# Design review: an antibody Fv against a Legionella prophage regulatory protein-like protein

Target, the Legionella prophage regulatory protein-like protein (possibly one domain of it): MTDLQEPQIYYMKDVKQLTRRSPLTLRRWWEKGKFPKPTKLHSSVLAWNAATIHRWLDENVPETNHDE

Starting Fv, numbered sequentially along each chain: VH: QVQLLESGGKLVKPGGSLRLSCAASGFTFDFFDMIWIRQAPGKGLEWISYIDPDSEKIIYADSLMGRFTISRDNAKNSLYLQMNSLRTEDTAVYYCARVQQVKDGGIAVFAGFDHWGQGTLVTVSS VL: DIVMTQSPLSLPVTPGEPASISCRSSQSLLDSKGNNQLEWYLQKPGQSPQLLIYLASNRYSGVPDRFSGSGSGTDFTLKISRVEAEDAGVYYCMQDLQLPGTFGGGTKVEIK

Predicted structure:
Amino acid sequence: MTDLQEPQIYYMKDVKQLTRRSPLTLRRWWEKGKFPKPTKLHSSVLAWNAATIHRWLDENVPETNHDE
Amino acid sequence: QVQLLESGGKLVKPGGSLRLSCAASGFTFDFFDMIWIRQAPGKGLEWISYIDPDSEKIIYADSLMGRFTISRDNAKNSLYLQMNSLRTEDTAVYYCARVQQVKDGGIAVFAGFDHWGQGTLVTVSS
Amino acid sequence: DIVMTQSPLSLPVTPGEPASISCRSSQSLLDSKGNNQLEWYLQKPGQSPQLLIYLASNRYSGVPDRFSGSGSGTDFTLKISRVEAEDAGVYYCMQDLQLPGTFGGGTKVEIK
């Protein structure tokens, strides 16, 4: 179990780093149901549940063999 | 069954133009970065051009000198290479390939080209 | 562009013996996350290339465990612990740290 499960909320900056994808691509994907849809907070900030993003990565991006 | 099938290769005179196509099936095409690679007869592999899922980032090998244009049509699951001002040194088998992403340390990273087409031969000769 | 230099150019190998192929880059292939952005491909006679190793040391799905990759920074090695007849072909390393990516010149493995 990682002890880095500190953030509960991810913002666009975090999701870009984790997925290596542009905001345009991520928006197209969630509008087509290929990526988790964000919640729009006040001031137009987009947010995701961090666990939801990690689940998506686990389901859609293979793990390296180094971690077994 | 991921499949990539190149087409359009033929004999062309120097200075001519040619458009290659790559038909994709068996996977969600617009989820993946795509790439063209070529191999001149008896020679090694040469990286040609890259395009991201929404055509926002496009990169060409410097040796092409602006003569080629990569594009994709996600509605048709197709990748294209428009080749202009063809030279004899452009003679090669042209492959399309899919870029793999893997998760390492919780982050998606590029991890090579996991599926390649069978290639299409372009011959540039007078 | 990052220059990739492979050696040897040709490698005749007796079946069942080990083989080792070297790949050297003109600059470090470590990214900011600690990954070496280097892949190995095999092109068997008459076939399209196939991915063997990604991120320097990870075997792609279905690749036999007699293939292993190692190295970091600028020096990388592909080893085949016991060469089999179907391993004949040309092996290429490639960097994708910087786009445009670049391939090494290839190493032809021949079964003698």
């Amino acid at each position: 179990m990682t002890d880095l499960q500190e953030p509960q909320i991810y913002y666009m900056k975090d999701v870009k780093q984790l997925t290596r994808r542009s905001p345009l691509t991520l928006r197209r994907w969630w509008e087509k149901g290929k990526f988790p849809k964000p919640t729009k907070l006040h001031s137009s900030v987009l947010a995701w549940n961090a666990a939801t993003i990690h689940r998506w990565l686990d389901e859609n991006v293979p793990e390296t063999n180094h971690d077994e | 069954q991921v499949q990539l099938l190149e087409s359009g290769g033929k004999l062309v005179k120097p200075g001519g133009s040619l458009r290659l196509s790559c038909a994709a099936s068996g996977f969600t095409f617009d989820f993946f970065d795509m790439i063209w690679i070529r191999q001149a007869p008896g020679k090694g592999l040469e990286w040609i051009s890259y395009i991201d899922p929404d055509s926002e980032k496009i990169i060409y090998a410097d040796s092409l000198m602006g003569r080629f244009t990569i594009s994709r049509d996600n509605a048709k699951n197709s990748l294209y290479l428009q080749m202009n001002s063809l030279r004899t040194e452009d003679t090669a088998v042209y492959y399309c390939a899919r870029v793999q992403q893997v998760k390492d340390g919780g982050i998606a990273v590029f991890a090579g080209f996991d599926h390649w087409g069978q290639g299409t031969l372009v011959t540039v000769s007078s | 562009d990052i220059v990739m230099t492979q050696s040897p150019l040709s490698l005749p190998v007796t079946p069942g013996e080990p083989a080792s192929i070297s790949c050297r880059s003109s600059q470090s292939l470590l990214d900011s996350k600690g990954n070496n952005q280097l892949e190995w491909y095999l092109q068997k006679p008459g076939q399209s290339p196939q991915l063997l190793i990604y991120l320097a040391s990870n075997r792609y799905s279905g690749v036999p465990d007699r293939f292993s990759g190692s190295g970091s920074g600028t020096d990388f090695t592909l080893k085949i612990s016991r060469v089999e007849a179907e391993d004949a072909g040309v092996y290429y390393c490639m960097q994708d740290l910087q786009l445009p990516g670049t391939f090494g010149g290839g190493t032809k493995v021949e079964i003698k």

All structures and binding changes described here were predicted by computation, and none was observed in an experiment.

## Step 1: VH D33S

Against the incumbent, the starting design, VH D33S was predicted to lose on binding by a wide margin. In CDR-H1, VH Asp33 had formed a salt bridge with Arg21, on a loop of the target. With serine, the complex could not be modelled reliably, suggesting that a small neutral side chain could not replace that charge pairing. Aspartate stayed.

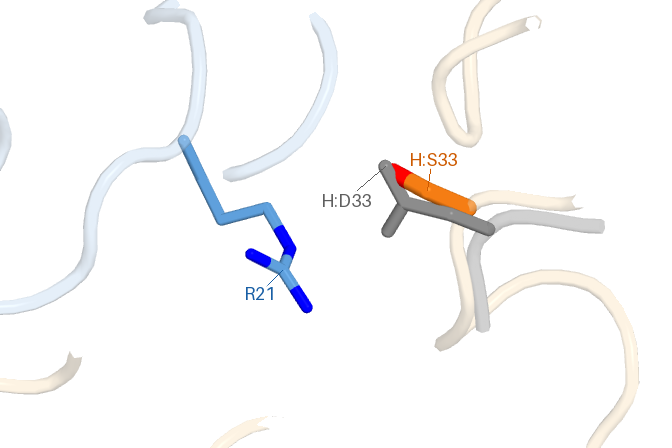
VH D33S beside target Arg21, with the old side chain gray, the new one orange and the target blue. Here and below, any dashes link polar atoms that lie close in one sampled model; the discussion ignores those that don't recur across predictions.

## Step 2: VH F110W + VL Y54N

VH F110W + VL Y54N vs. the incumbent: about equivalent in predicted binding. In CDR-H3, VH Trp110 rested against target Arg20, which phenylalanine had only grazed. Framework VL Asn54 gave up tyrosine's faint contact with target Glu63, Thr64 and Asn65. Hydrogen bonds from VH Glu56 to target Thr25 and VH Gln101 to target Arg21 also disappeared, perhaps offsetting the added packing. Neither mutation was kept.

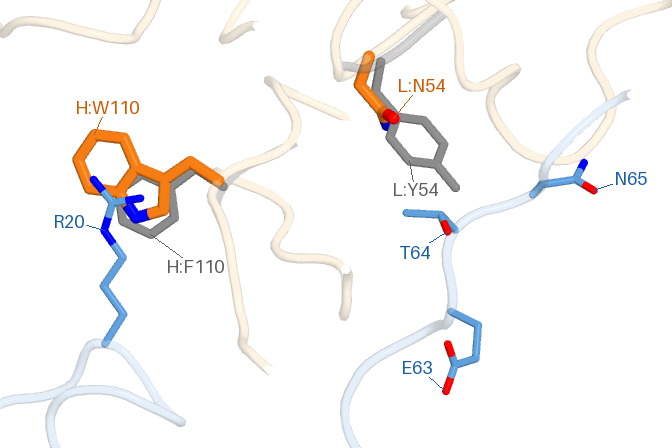
VH F110W + VL Y54N with target Arg20, Glu63, Thr64 and Asn65.

## Step 3: VH E56Q + VH V102I

Introduced into the incumbent, VH E56Q + VH V102I produced a predicted loss in binding. In CDR-H2, VH Gln56 still touched target Leu24 but lacked glutamate's hydrogen bonds to Ser22 and Thr25. In CDR-H3, VH Ile102 extended valine's packing on target Thr64 to Pro62 and Glu63. Elsewhere, VH Asp30 let go of target Arg28. The target's hydroxyls may prefer a charged acceptor, although neither mutation was tested alone. Both were dropped.

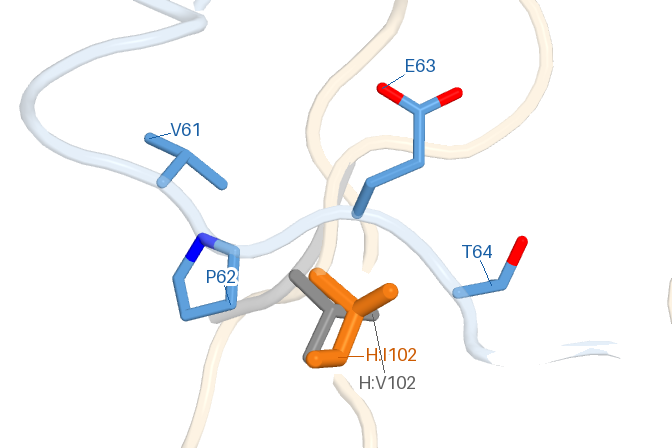
VH V102I with target Val61, Pro62, Glu63 and Thr64.

## Step 4: VH Q101P + VH G106P

Against the incumbent, VH Q101P + VH G106P lost heavily on computed binding. VH Gln101 had hydrogen-bonded to target Arg21, while VH Gly106 had brushed target Leu18 and Leu57. The variant had no dependable binding geometry. Proline cannot supply glutamine's hydrogen bond and restricts the backbone, so either mutation could have disrupted CDR-H3. The incumbent stood.

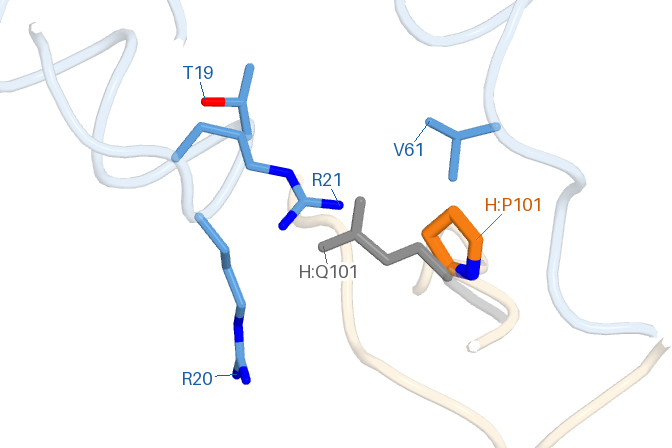
VH Q101P with target Thr19, Arg20, Arg21 and Val61.

## Step 5: VH K103Y + VL N58T

VH K103Y + VL N58T vs. the incumbent: far weaker in the prediction. In CDR-H3, VH Lys103 had formed salt bridges with target Asp58 and Glu63, lain against Leu57 and Val61, and paired its backbone with Pro62 and Thr64. In CDR-L2, VL Asn58 had hydrogen-bonded to the backbone of target Asn65 and His66. The variant could not be placed with confidence, leaving the responsible mutation unknown. Both were discarded.

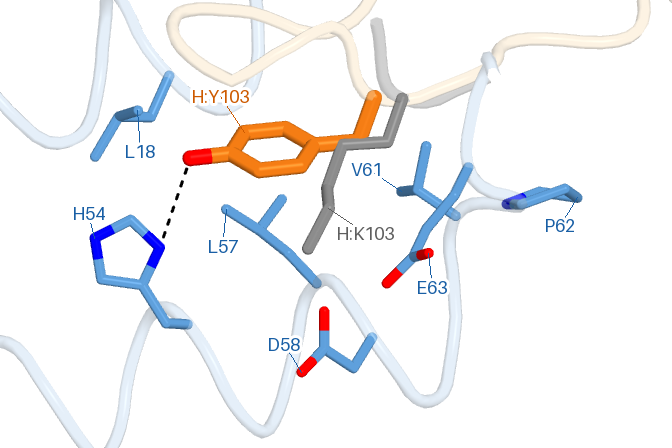
VH K103Y with target Leu57, Asp58, Val61, Pro62 and Glu63.

## Step 6: VH D54S

Introduced into the incumbent, VH D54S produced a predicted gain in binding. This CDR-H2 position faced the target helix bearing Thr25 and Arg28. Serine preserved the hydrogen bond to Thr25 and met Arg28 with a backbone hydrogen bond in place of aspartate's salt bridge. VH Pro53 gained packing against target Trp29, while VH Asp30 lost its contacts with target Arg28. The smaller residue may have seated the loop better, outweighing the lost charge pairs. This variant became the incumbent.

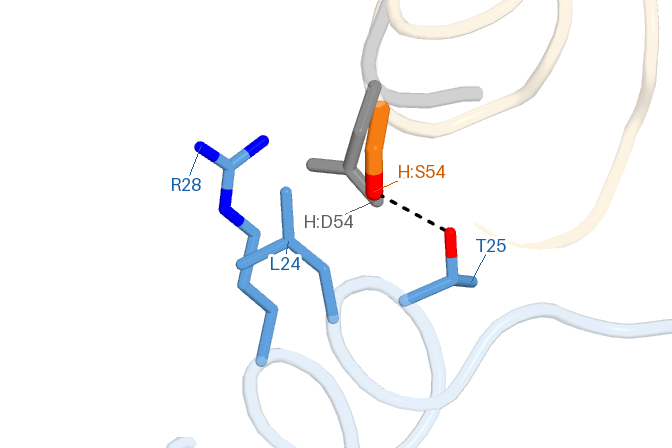
VH D54S with target Leu24, Thr25 and Arg28.

## Step 7: VH D104L + VL L55G

Against the incumbent, VH D104L + VL L55G was expected to lose on binding. In CDR-H3, VH Leu104 simply touched target Thr64 as aspartate had, while VL Gly55 in CDR-L2 gave up leucine's slight contact there. VH Lys103 slipped off target Val61, and VL Asn58 lost its hydrogen bond to target His66. Either mutation may have loosened the hold on the target's tail, and neither was retained.

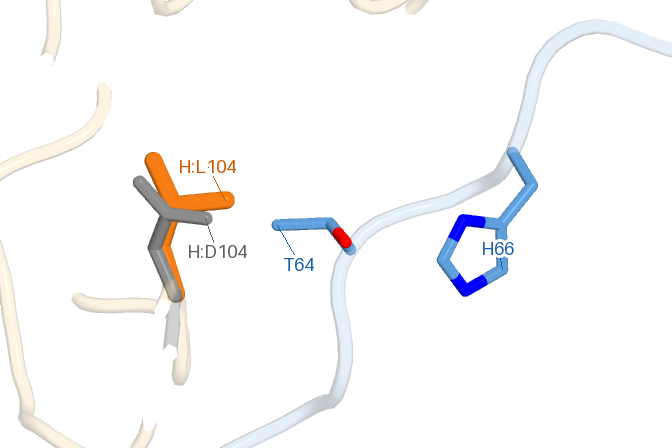
VH D104L with target Thr64 and His66.

## Step 8: VH K103F + VH A108V

VH K103F + VH A108V vs. the incumbent: stronger, as modelled. VH Phe103 surrendered lysine's salt bridges but kept packing against target Leu57 and Glu63 and backbone pairing with Pro62 and Thr64. Further along CDR-H3, VH Val108 retained alanine's contacts with target Leu18 and Thr19 and also reached Val61. VH Phe110 settled against target Arg20 and Arg21. Better nonpolar packing was a plausible cause, though the credit could not be divided. Both mutations were carried forward.

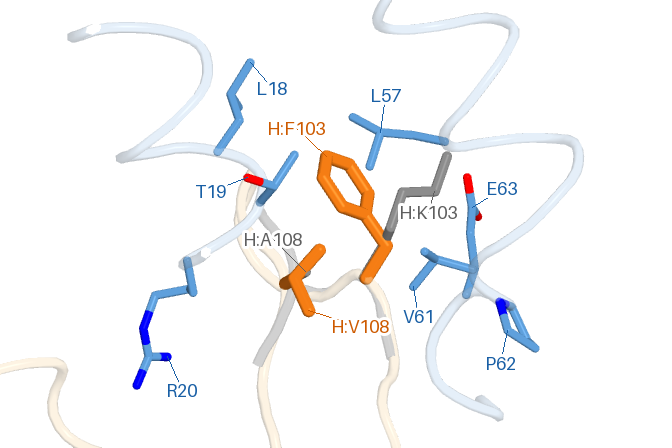
VH K103F + VH A108V with target Leu18, Thr19, Leu57, Val61 and Glu63.

## Step 9: VH D104L + VH V108W

Introduced into the incumbent, VH D104L + VH V108W produced a large computed loss in binding. VH Asp104 had been hydrogen-bonded to target Thr64, and VH Val108 had fitted against target Thr19 and Val61. No trustworthy complex emerged. Tryptophan may have been too bulky for that space, but VH Leu104 had now appeared in two losing pairs and could also have contributed. Both were rejected.

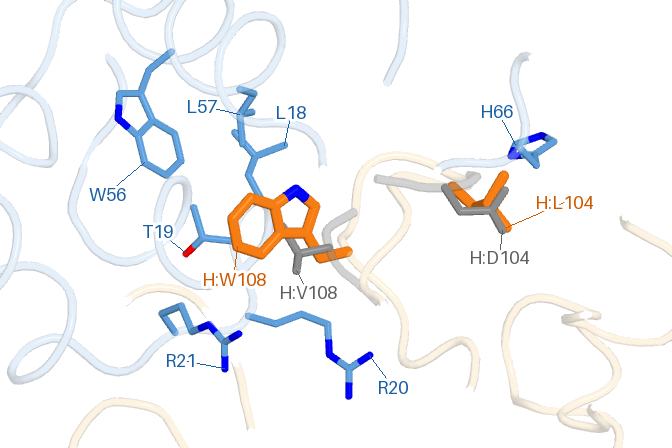
VH D104L + VH V108W with target Leu18, Thr19, Trp56, Leu57 and His66.

## Step 10: VH F103K + VH D104K

Against the incumbent, VH F103K + VH D104K was predicted to win on binding. The restored VH Lys103 regained its salt bridge with target Asp58 and kept the backbone pairing, but lacked phenylalanine's contact with target Leu57. VH Lys104 touched target Thr64 without aspartate's hydrogen bond. The contacts alone did not clearly explain the gain; a more positive loop may have suited the acidic surroundings of target Asp58 and Glu63. The pair entered the incumbent.

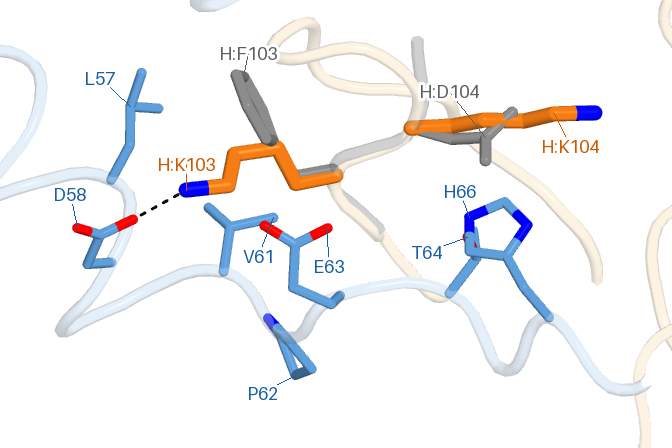
VH F103K + VH D104K with target Leu57, Asp58, Glu63 and Thr64.

## Step 11: VH V102D + VH G106R

VH V102D + VH G106R vs. the incumbent: weaker in predicted binding. VH Asp102 traded valine's packing on target Thr64 for hydrogen bonds, and VH Arg106 formed a salt bridge with target Glu6 and a hydrogen bond with His54. However, VH Gln101 lost its bond to target Arg21, and VH Lys103 its backbone pairing with target Pro62. The new polar contacts may have pulled CDR-H3 out of position. Neither mutation was kept.

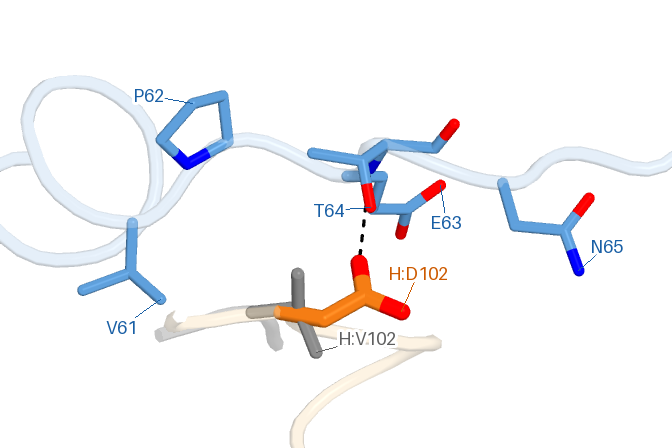
VH V102D with the target stretch from Val61 to Asn65.

## Step 12: VH F31V

Introduced into the incumbent, VH F31V produced a steep predicted loss in binding. In CDR-H1, the ring of VH Phe31 had lain against target Trp29, Lys34 and Trp56. Valine kept the backbone hydrogen bond to target Arg21 but packed only against Trp29, and VH Val108 lost a backbone hydrogen bond to target Arg20. A short branched side chain apparently could not span this aromatic patch. Phenylalanine stayed.

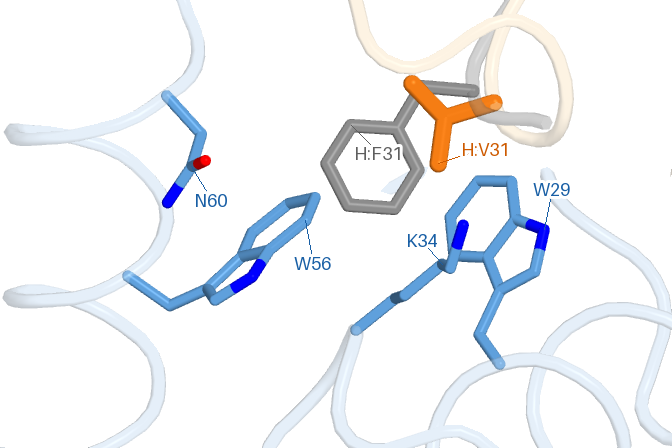
VH F31V with target Trp29, Lys34, Trp56 and Asn60.

## Step 13: VH K103F + VH V108I

Against the incumbent, VH K103F + VH V108I roughly tied on modelled binding. VH Phe103 exchanged the salt bridge to target Asp58 for packing against Leu18 and Leu57, with its backbone pairing intact. VH Ile108 kept valine's contacts and added target Leu57. The extra hydrophobic contact seemed only to balance the lost charge pair, and the incumbent was unchanged.

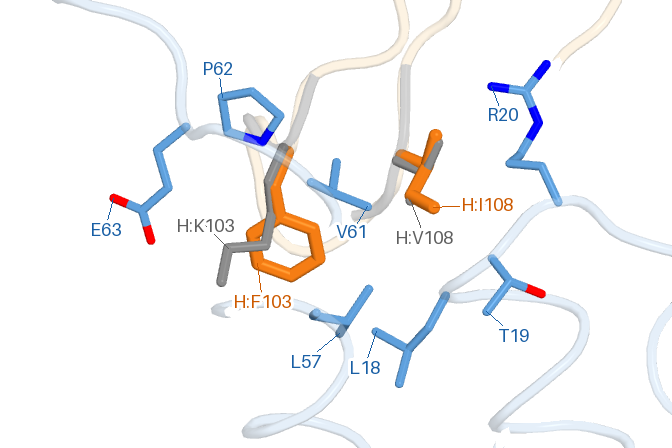
VH K103F + VH V108I with target Leu18, Thr19, Leu57, Val61 and Glu63.

## Step 14: VH K103F + VL Y54A

VH K103F + VL Y54A vs. the incumbent: about equivalent, as computed. VH Phe103 again lost the salt bridge and touched target Leu57, this time pairing its backbone only with Pro62. VL Ala54 removed tyrosine's glancing contact with the target's tail. Unless opposing effects cancelled, the tie suggested that the tyrosine contributed little. Neither mutation was adopted.

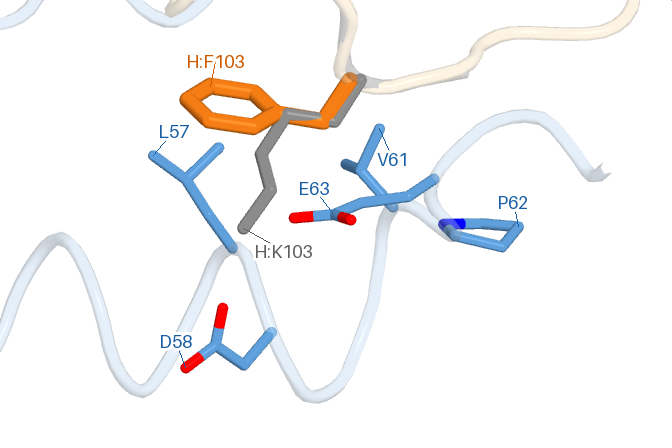
VH K103F with target Leu57, Asp58, Val61, Pro62 and Glu63.

## Step 15: VH F31A + VL Y54T

Introduced into the incumbent, VH F31A + VL Y54T produced a large loss in predicted binding. VH Ala31 held the backbone bond to target Arg21 but lost all packing against Trp29, Lys34 and Trp56. VL Thr54 made no lasting contact. New CDR-H2 packing against target Leu24 and Thr25 did not compensate. Given step 12, the missing VH Phe31 ring was the likelier cause. Both mutations were dropped.

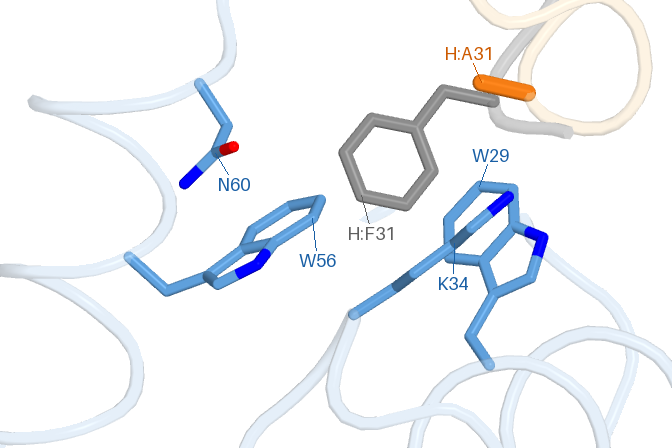
VH F31A with target Trp29, Lys34, Trp56 and Asn60.

## Step 16: VH D30P + VH K103L

Against the incumbent, VH D30P + VH K103L was predicted to lose on binding. In CDR-H1, VH Pro30 kept a backbone hydrogen bond to target Trp29 but forfeited aspartate's salt bridges with Lys32 and Lys34. VH Leu103 replaced the salt bridge to target Asp58 with packing against Leu57 and Val61. Since nonpolar phenylalanine had been tolerated there, suspicion fell more on the proline, without proof. The incumbent stood.

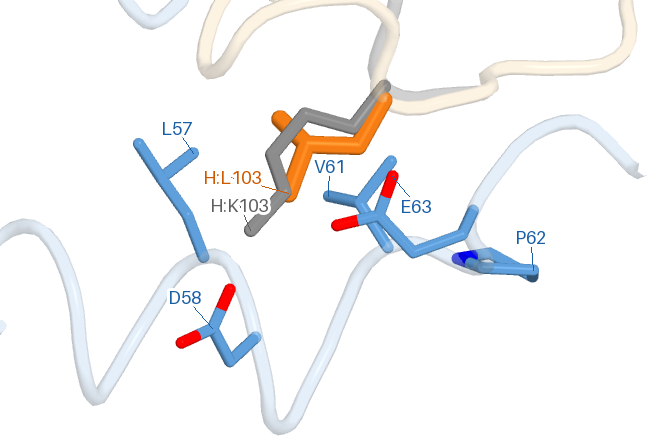
VH K103L with target Leu57, Asp58, Val61, Pro62 and Glu63.

## Step 17: VH I107Y + VL R59Q

VH I107Y + VL R59Q vs. the incumbent: essentially equivalent in the prediction. In CDR-H3, VH Tyr107 only skimmed target Gln17 and Leu18, much as isoleucine had. In CDR-L2, VL Gln59 made a backbone hydrogen bond to target Asn65, which arginine had scarcely reached in the incumbent. Both positions appeared peripheral, and neither mutation was kept.

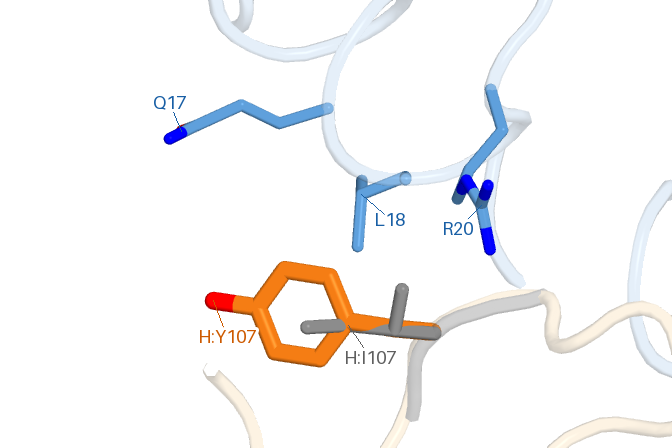
VH I107Y with target Gln17, Leu18 and Arg20.

## Step 18: VH S54D + VH Q101W

Introduced into the incumbent, VH S54D + VH Q101W produced a modelled loss in binding. VH Asp54 recovered its salt bridge with target Arg28. VH Trp101 gave up glutamine's hydrogen bond to target Arg21 and spread across Trp29, Trp56, Asn60 and Val61. Reversing step 6 may have accounted for the loss, so tryptophan's own effect remained unresolved. Both were set aside.

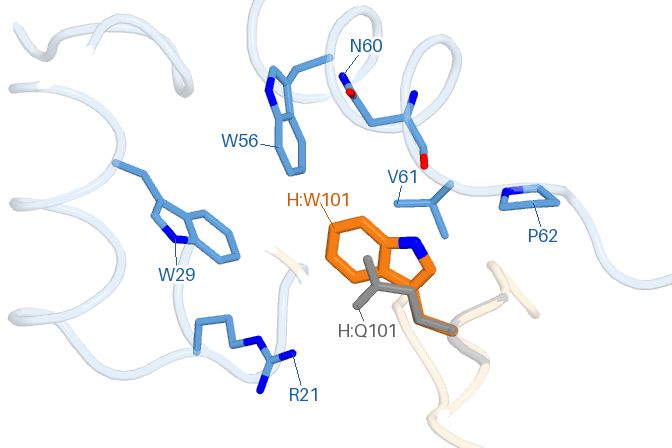
VH Q101W with target Arg21, Trp29, Trp56, Asn60 and Val61.

## The final design

The best design was the incumbent from step 10, carrying VH D54S + VH D104K + VH A108V. It was predicted to bind far better than the starting Fv, with a confidently modelled interface.

Final Fv: VH: QVQLLESGGKLVKPGGSLRLSCAASGFTFDFFDMIWIRQAPGKGLEWISYIDPSSEKIIYADSLMGRFTISRDNAKNSLYLQMNSLRTEDTAVYYCARVQQVKKGGIVVFAGFDHWGQGTLVTVSS VL: DIVMTQSPLSLPVTPGEPASISCRSSQSLLDSKGNNQLEWYLQKPGQSPQLLIYLASNRYSGVPDRFSGSGSGTDFTLKISRVEAEDAGVYYCMQDLQLPGTFGGGTKVEIK

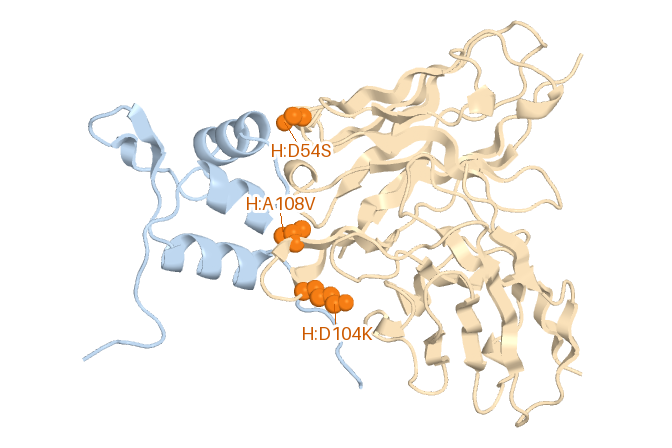
The whole final complex, with the target pale blue, the binder pale orange and side chains that differ from the start as orange spheres.

## What this target wants from a binder

The predictions most clearly favored an aromatic VH Phe31 against target Trp29 and Trp56, and an acidic VH Asp33 opposite target Arg21. They also preferred small, neutral VH Ser54 to aspartate beside target Thr25 and Arg28. Single mutations supported all three. Paired mutations gave less direct support for keeping VH Asp30 near target Lys32 and Lys34, VH Glu56 at target Ser22 and Thr25, and VH Gln101 at target Arg21.

In CDR-H3, the predictions favored backbone pairing with target Leu18, Pro62 and Thr64, together with a medium-sized hydrophobic residue, VH Val108 or Ile108, against target Thr19 and Val61. VH Lys103 and Phe103 both appeared acceptable, one using target Asp58 and the other Leu57. Positive VH Lys104 belonged to the best combination, although neither it nor VH Val108 was tested alone. VH Ile107, VL Tyr54 and VL Arg59 seemed more open to change.

The predictions argued against shrinking VH Phe31 or removing the charge of VH Asp33. With less certainty, they disfavored prolines at VH positions 30, 101 and 106, as well as VH Tyr103, Leu104 and Trp108 and changes to VL Leu55 or Asn58, all seen only in losing pairs. Extra contacts did not reliably improve predicted binding, and no variant that lost the hydrogen bond from VH Gln101 to target Arg21 came out ahead.